The starting design was a 125-residue nanobody against a response regulatory domain-containing protein from an unclassified Devosia. Every structure and binding effect described here was predicted by computation rather than measured.

Target sequence: MTTLAGKHILVLEDEYLLAMEVVDALEELGAVVVGPAHRIDVALGLLDGSRMDAALLDVNIGGLPSTPVAKRLQDLGIPIVYATGYGVQADVAPGSAIIDKPYTLEQMSAALFTAINGR

Starting design: QVQLVESGGGVVQTGDSLMLSCTVSGHISSISIVGWFRQTPRKQREFVAAITTRRGTTIYGNSVKGRFTVSRDNAKNMVYLRMNSLKPEDTAVYFCAVRLRGYFGPPKEENFAYWGQGTQVTVSS

Here is the predicted structure of the unmutated complex.
């Protein structure tokens, strides 16, 4: 069983239903969710006021790349797991994990665990 | 395994309201989402609305937003679709469906594991 107990995870996802399912799953694993944010500007604001251990970023938010949030996370030394749609190879931060939608709880939790503990 | 039974369909006039019910039974703890889809002849199933089982978060398809409301009664294991201001284009077979916990993706037909048999809604001009 992968644990994220006590880890602060930013979630950036514009699909509201999916975002809330992700929040529920992360909280069940013991994580503290930062956000969820549905827009890039909201996510950026959360980074100004919060410490976090990792981020789960959709590659696109409302048709816009999540790159500004990813850049800021890299500057802060926060590891990123990207969630992406079918076969999309987008500009992602070097060394970041990528999981494909639809993904499983095991895929998400393992990617976040590895990102947090492999740095 | 989960069983779903829809009820409440019928023939109504344009502008009328109708409430559909979905009775959910079986391994209910495994369900993350109860959704409503509809299908007209010669078209693929269209997402209508969904509600999460834990938080009660709702989402609606664009064609029904503002007119339809999904809600739930956890004590009775029922999910409802209240359809207001019905139009002839709402005529379809309506299905309730469930998505199991542990999968994360858009509310597409292929991501729902169990389906009811459907209930017909017909909206006359």
């Amino acid at each position: 069983m992968t644990t994220l107990a006590g880890k602060h995870i930013l979630v950036l996802e514009d699909e509201y239903l999916l975002a809330m399912e992700v929040v529920d799953a992360l909280e069940e694993l013991g994580a503290v969710v930062v956000g969820p944010a549905h827009r890039i500007d909201v996510a950026l604001g959360l980074l100004d006021g919060s410490r976090m251990d990792a981020a789960l970023l959709d590659v696109n938010i409302g048709g816009l790349p999540s790159t500004p949030v990813a850049k800021r996370l890299q500057d802060l030394g926060i590891p990123i797991v990207y969630a992406t749609g079918y076969g999309v190879q987008a500009d992602v931060a070097p060394g970041s994990a990528i999981i494909d939608k639809p993904y499983t709880l095991e895929q998400m939790s393992a990617a976040l665990f590895t990102a947090i503990n492999g740095r | 395994q989960v069983q779903l039974v829809e009820s409440g369909g019928g023939v109504v006039q344009t502008g009328d309201s109708l409430m559909l019910s979905c009775t959910v039974s079986g391994h209910i703890s495994s369900i993350s989402i109860v959704g409503w889809f509809r299908q007209t002849p010669r078209k693929q199933r269209e997402f209508v609305a969904a509600i999460t089982t834990r938080r009660g978060t709702t989402i609606y398809g664009n064609s029904v937003k503002g007119r339809f409301t999904v809600s739930r009664d956890n004590a009775k294991n029922m999910v409802y679709l209240r359809m207001n201001s019905l139009k002839p284009e709402d005529t379809a077979v309506y299905f309730c469906a469930v998505r199991l916990r542990g999968y994360f993706g858009p509310p597409k037909e292929e991501n729902f594991a169990y389906w009811g048999q459907g209930t017909q809604v017909t909206v006359s001009s």

Numbering runs sequentially along each chain, not by an antibody scheme. The binder's CDR1 and CDR2 lay along an acidic target helix, with Ile33, Thr57 and Ile59 covering a hydrophobic patch formed by target Tyr16, Leu17 and Met20. Binder Arg54, Arg55, Arg99 and Arg101 made salt bridges with the helix's carboxylates. In CDR3, Phe104 nestled between that helix and target residues 103–105.

## Candidate 1

Carrying S32G, G102L and Y103F, the binder was predicted to bind worse than the starting design. Binder Ser32 had hydrogen-bonded to target Glu21, while binder Gly102 and Tyr103 had met target Leu105 and Thr104. The variant could not be placed reliably, leaving the cause open.

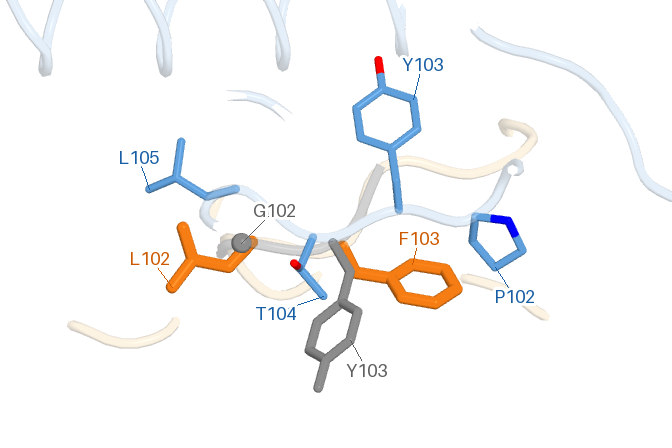
G102L and Y103F near target Pro102, Tyr103, Thr104 and Leu105, with old side chains gray, new ones orange and target residues blue. The close-ups each come from a single predicted structure, whose polar contacts are dashed; the text follows the consensus of the predictions, so the two can differ.

## Candidate 2

With I33F, R99L and G102S installed, the design was expected to be an inferior binder. Binder Ile33 had rested on target Leu17 and Glu21, and Arg99 had paired with the latter. Crowding or lost charge may have mattered, but no dependable complex emerged.

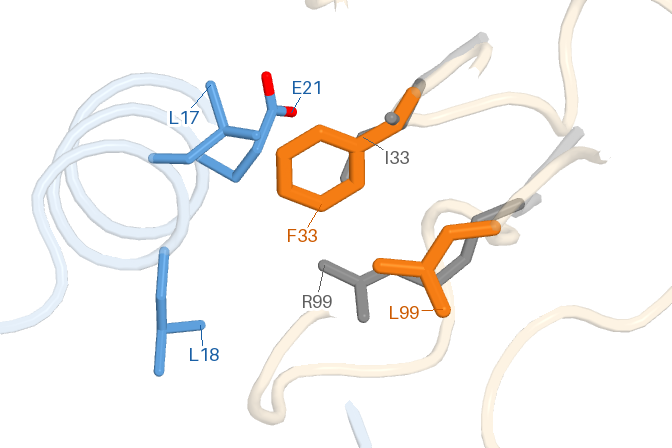
I33F and R99L beside target Leu17, Leu18 and Glu21.

## Candidate 3

R101F, G102D and Y103R were worth a look because they left predicted binding about the same. The salt bridge to target Glu28 and backbone hydrogen bond to target Leu105 disappeared. New packing of binder Arg103 on target Pro102 and binder Ala50 on target Leu17 perhaps compensated. The substitutions were not kept.

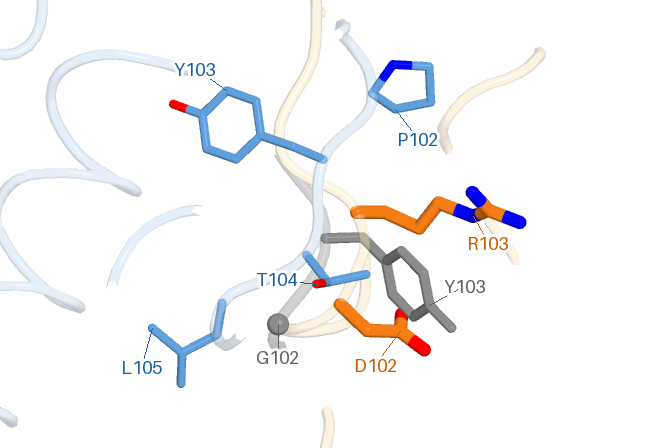
Y103R and G102D beside target Pro102, Tyr103, Thr104 and Leu105.

## Candidate 4

R99D, R101L and G105A on the binder sent predicted binding down from the starting design. They removed the arginines paired with target Glu21 and Glu28, and binder Asp99 may have repelled the acidic helix, although the variant's placement was uncertain.

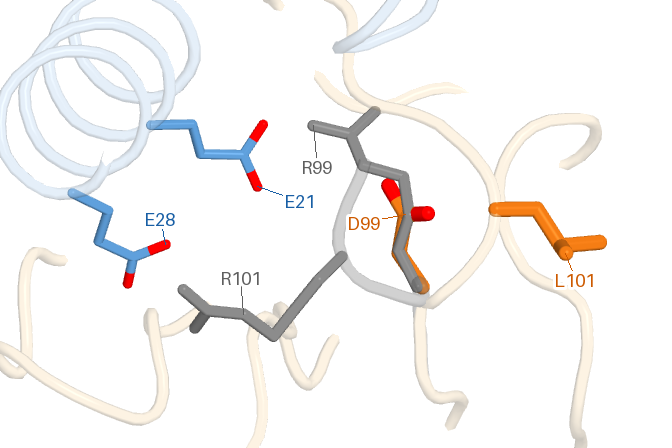
R101L and R99D laid onto the earlier design's pose, with target Glu21 and Glu28.

## Candidate 5

Carrying R99G alone, the binder had weaker computed binding than the start, with no clear binding geometry. Glycine could not keep the salt bridge to target Glu21, but its flexibility may also have loosened CDR3, so this did not establish a need for charge.

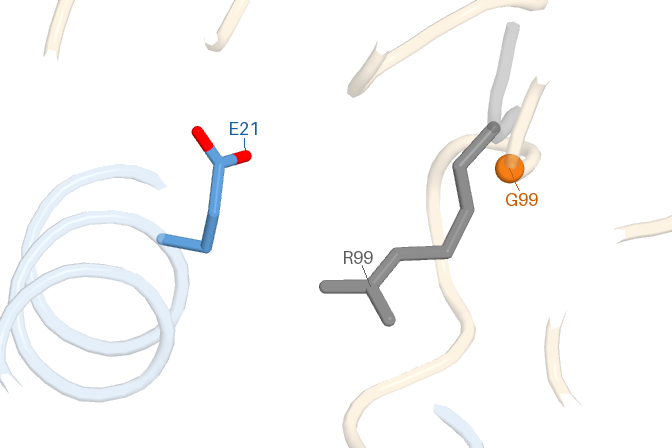
R99G near target Glu21.

## Candidate 6

With S32G and A50R installed, the design was modelled as a poorer binder than the start and found no convincing fit. The serine hydroxyl that bonded to target Glu21 was gone, and a long, charged arginine plausibly suited target Leu17 less than alanine had.

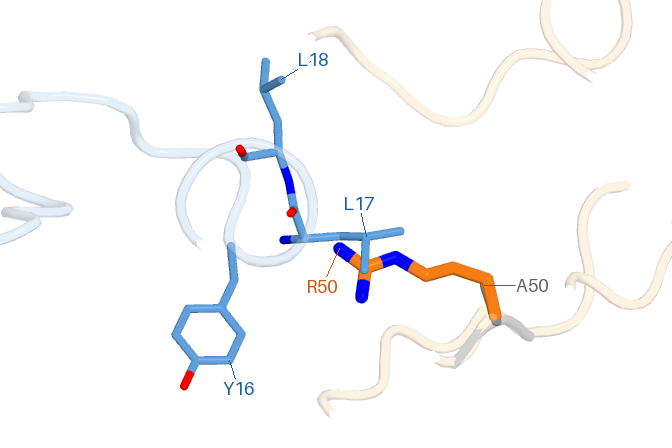
A50R laid onto the earlier design's pose, with target Tyr16, Leu17 and Leu18.

## Candidate 7

F104I merited a look because it hardly moved predicted binding. The binder's phenyl ring had reached broadly across target Leu18, Val22, Ala25 and their neighbours. Isoleucine covered less, but reached target Met108 and kept both the Val22 contact and the backbone hydrogen bond to target Tyr103. An aromatic ring thus seemed optional, though Phe104 stayed.

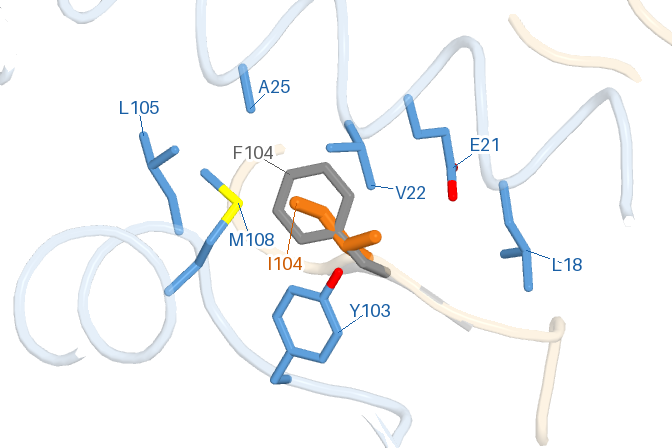
F104I among target Leu18, Val22, Ala25, Tyr103, Leu105 and Met108.

## Candidate 8

I33K, T58Y and G105R on the binder lowered predicted binding relative to the start. Lysine put a charge where isoleucine had covered target Leu17, and the other substitutions added bulk at glancing contacts. Without a trustworthy structure, these effects could not be separated.

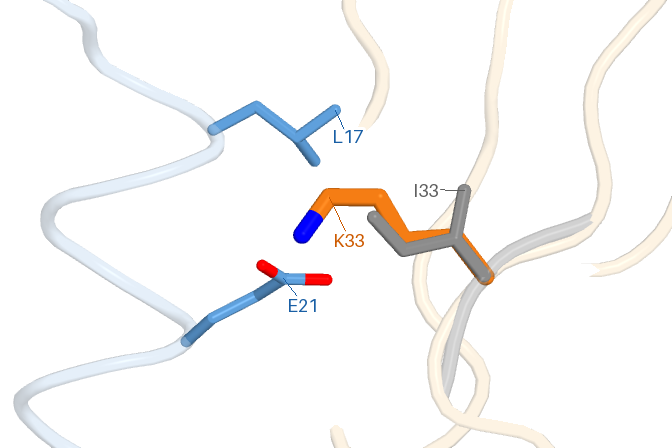
I33K laid onto the earlier design's pose, with target Leu17 and Glu21.

## Candidate 9

Carrying R55Y, the binder was predicted to bind like the starting design, which remained the best design so far. Binder Arg55 had formed salt bridges with target Asp24 and Glu27. Tyrosine still leaned on the former and hydrogen-bonded to the latter, suggesting that a large polar side chain could stand in for the charge.

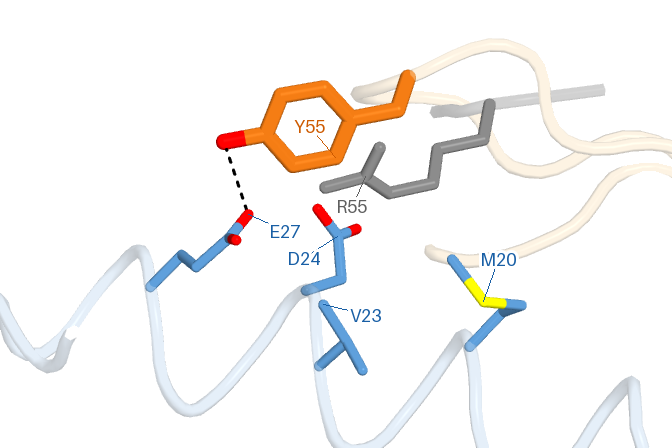
R55Y beside target Met20, Val23, Asp24 and Glu27.

## Candidate 10

With A50L, T57I and I59L installed, the design was predicted to be a far superior binder and became the best design so far. Binder Leu50 pressed against target Leu17, which binder Leu59 now only grazed. Binder Ile57 kept threonine's contacts with target Tyr16 and Met20, probably matching them better without a hydroxyl. No substitution could be credited alone.

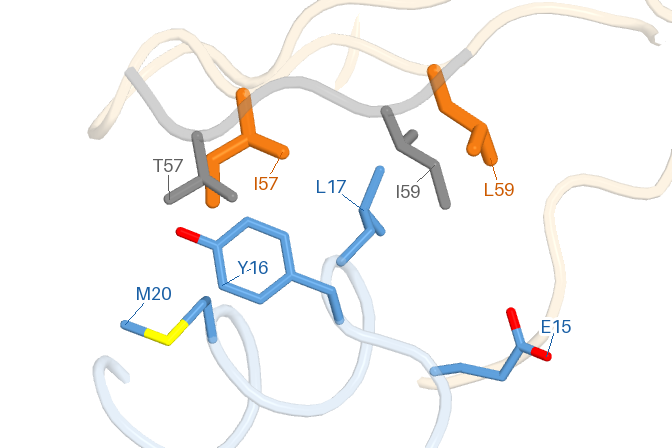
T57I and I59L beside target Glu15, Tyr16, Leu17 and Met20.

## Candidate 11

R54L, F104W and N111V were notable because they greatly impaired predicted binding relative to candidate 10. Leucine could not replace binder Arg54's salt bridge to target Glu28, and tryptophan may have overfilled the space around target Val22. The modelled complex was too uncertain to confirm either explanation.

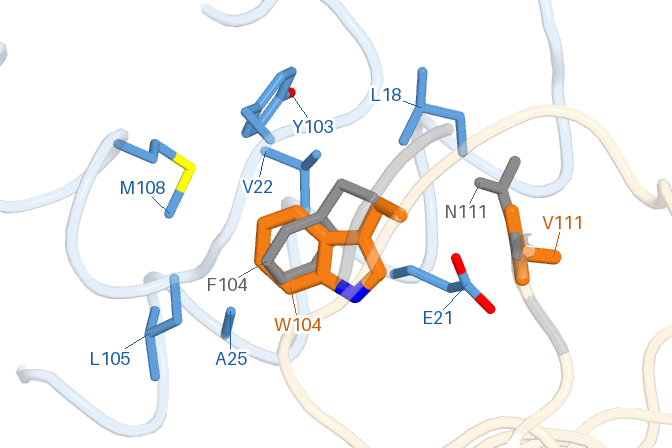
F104W and N111V, with target Leu18, Val22, Ala25, Tyr103, Leu105 and Met108.

## Candidate 12

N111L on the binder raised predicted binding over candidate 10 and was carried forward. Both the old and new CDR3 side chains lay against target Pro102, but leucine presumably suited the nonpolar proline ring better than asparagine's amide did.

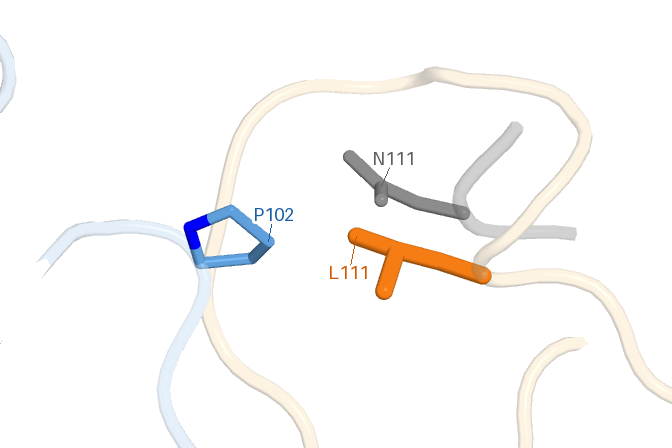
N111L beside target Pro102.

## Candidate 13

Carrying L50A and R99I, the binder was predicted to bind better than candidate 12 and became the best design so far. Restoring binder Ala50 left little contact there with target Leu17, but binder Ile33 settled onto that residue and binder Leu59 onto target Glu15. By this stage binder Arg99 had no consistent target partner, nor did its replacement, so the contacts did not explain any contribution from R99I.

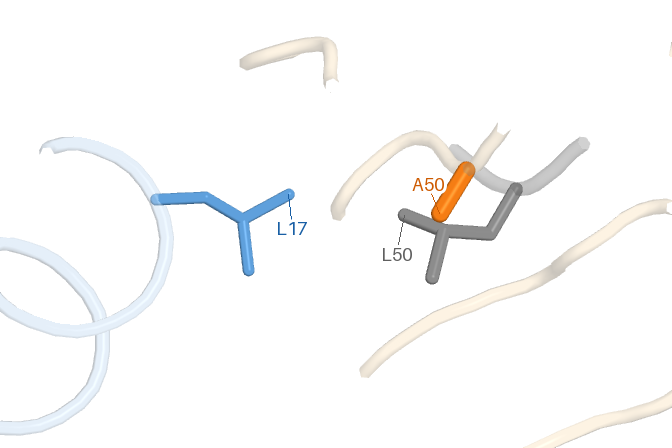
L50A beside target Leu17.

## Candidate 14

With R55S and G105N installed, the design was expected to be a far weaker binder than candidate 13. Binder Arg55 had lain across target Met20 and Asp24, forming a salt bridge with the latter, whereas Ser55 made only a hydrogen bond involving the backbone. Binder Asn105 met target Leu18 and Lys101, and the nanobody shifted. Either substitution could have been responsible.

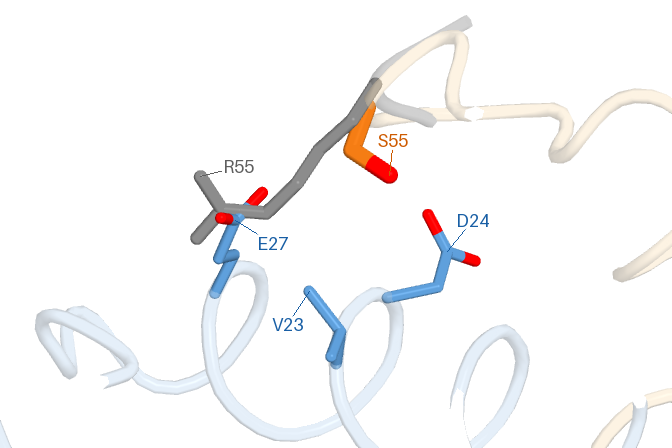
R55S with the old binder laid onto the new pose, beside target Val23, Asp24 and Glu27.

## Candidate 15

R55S, Y103F and L111N deserved a look because they sharply reduced predicted binding from candidate 13. Binder Ser55 merely brushed target Glu21 and Asp24, while binder Phe103 and Asn111 kept contact with target Thr104 and Pro102. Losing arginine's reach and reversing the favorable N111L probably both contributed.

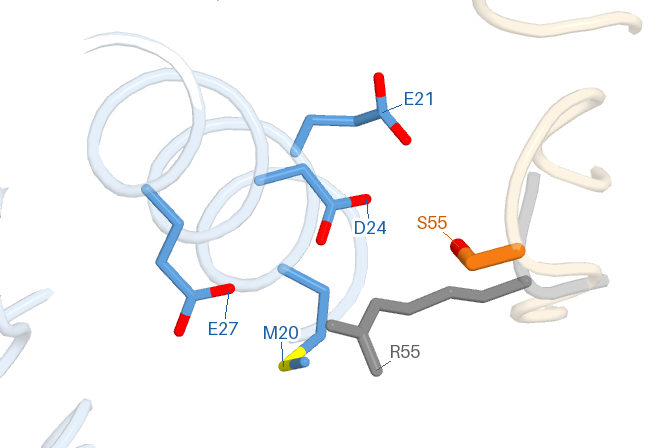
R55S near target Met20, Glu21, Asp24 and Glu27.

## Candidate 16

S32D and L59D on the binder brought computed binding below that of candidate 13. Serine had skimmed target Glu21 and leucine had rested on target Glu15. Each aspartate now sat close to the corresponding glutamate, making charge repulsion a likely cause.

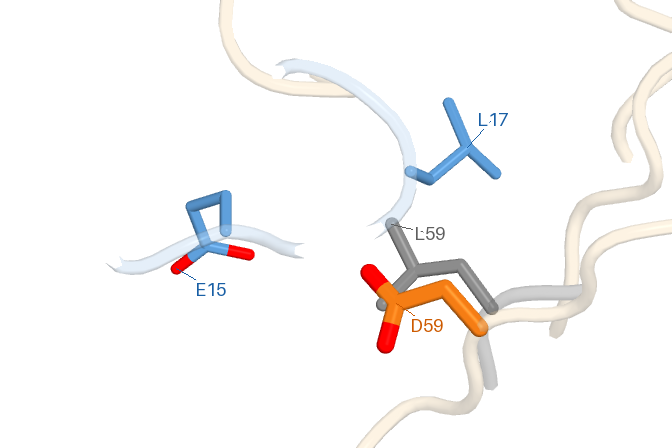
L59D beside target Glu15 and Leu17.

## Candidate 17

Carrying I33L and T52D, the binder was predicted to bind worse than candidate 13. Binder Leu33 preserved the contact with target Leu17. Binder Thr52 had fitted against target Leu17 and Glu21, whereas aspartate brought a probably repulsive charge near that glutamate. Binder Leu59 also lost its packing against target Glu15.

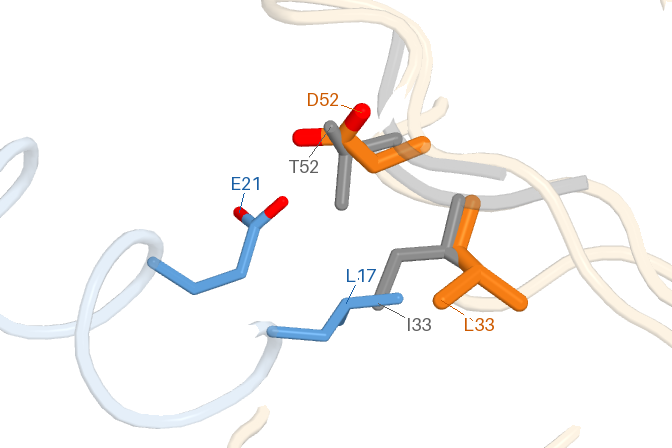
T52D and I33L beside target Leu17 and Glu21.

## The final design

Candidate 13 was the best overall, differing from the start by T57I, I59L, R99I and N111L. It was predicted to bind far better than the start, with a confidently modelled interface.

Final sequence: QVQLVESGGGVVQTGDSLMLSCTVSGHISSISIVGWFRQTPRKQREFVAAITTRRGITLYGNSVKGRFTVSRDNAKNMVYLRMNSLKPEDTAVYFCAVILRGYFGPPKEELFAYWGQGTQVTVSS

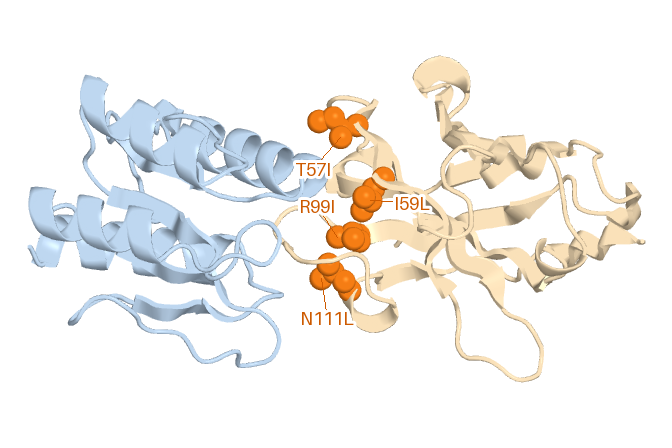
The whole final complex, with the target pale blue, the binder pale orange and side chains that differ from the start as orange spheres.

## What this target wants from a binder

The predictions favored hydrophobic cover over target Tyr16, Leu17 and Met20, supplied by binder Ile33 and Ile57, with Thr52 and Leu59 alongside. Further along the helix they favored long, positive or polar side chains. Binder Arg54 and Arg55 paired with target Asp24, and the former also with target Glu28, while tyrosine was tolerated at binder position 55.

In CDR3, the predictions favored a hydrophobic residue at position 104, either phenylalanine or isoleucine, and leucine at 111 against target Pro102. Backbone hydrogen bonds joined binder Gly102 to target Leu105 and binder Phe104 to target Tyr103. Binder position 99 fared poorly with glycine but needed no charge in the final design.

The predictions argued against aspartates facing target Glu15 or Glu21, and against shortening binder Arg55 to serine, although both warnings came from candidates with several substitutions.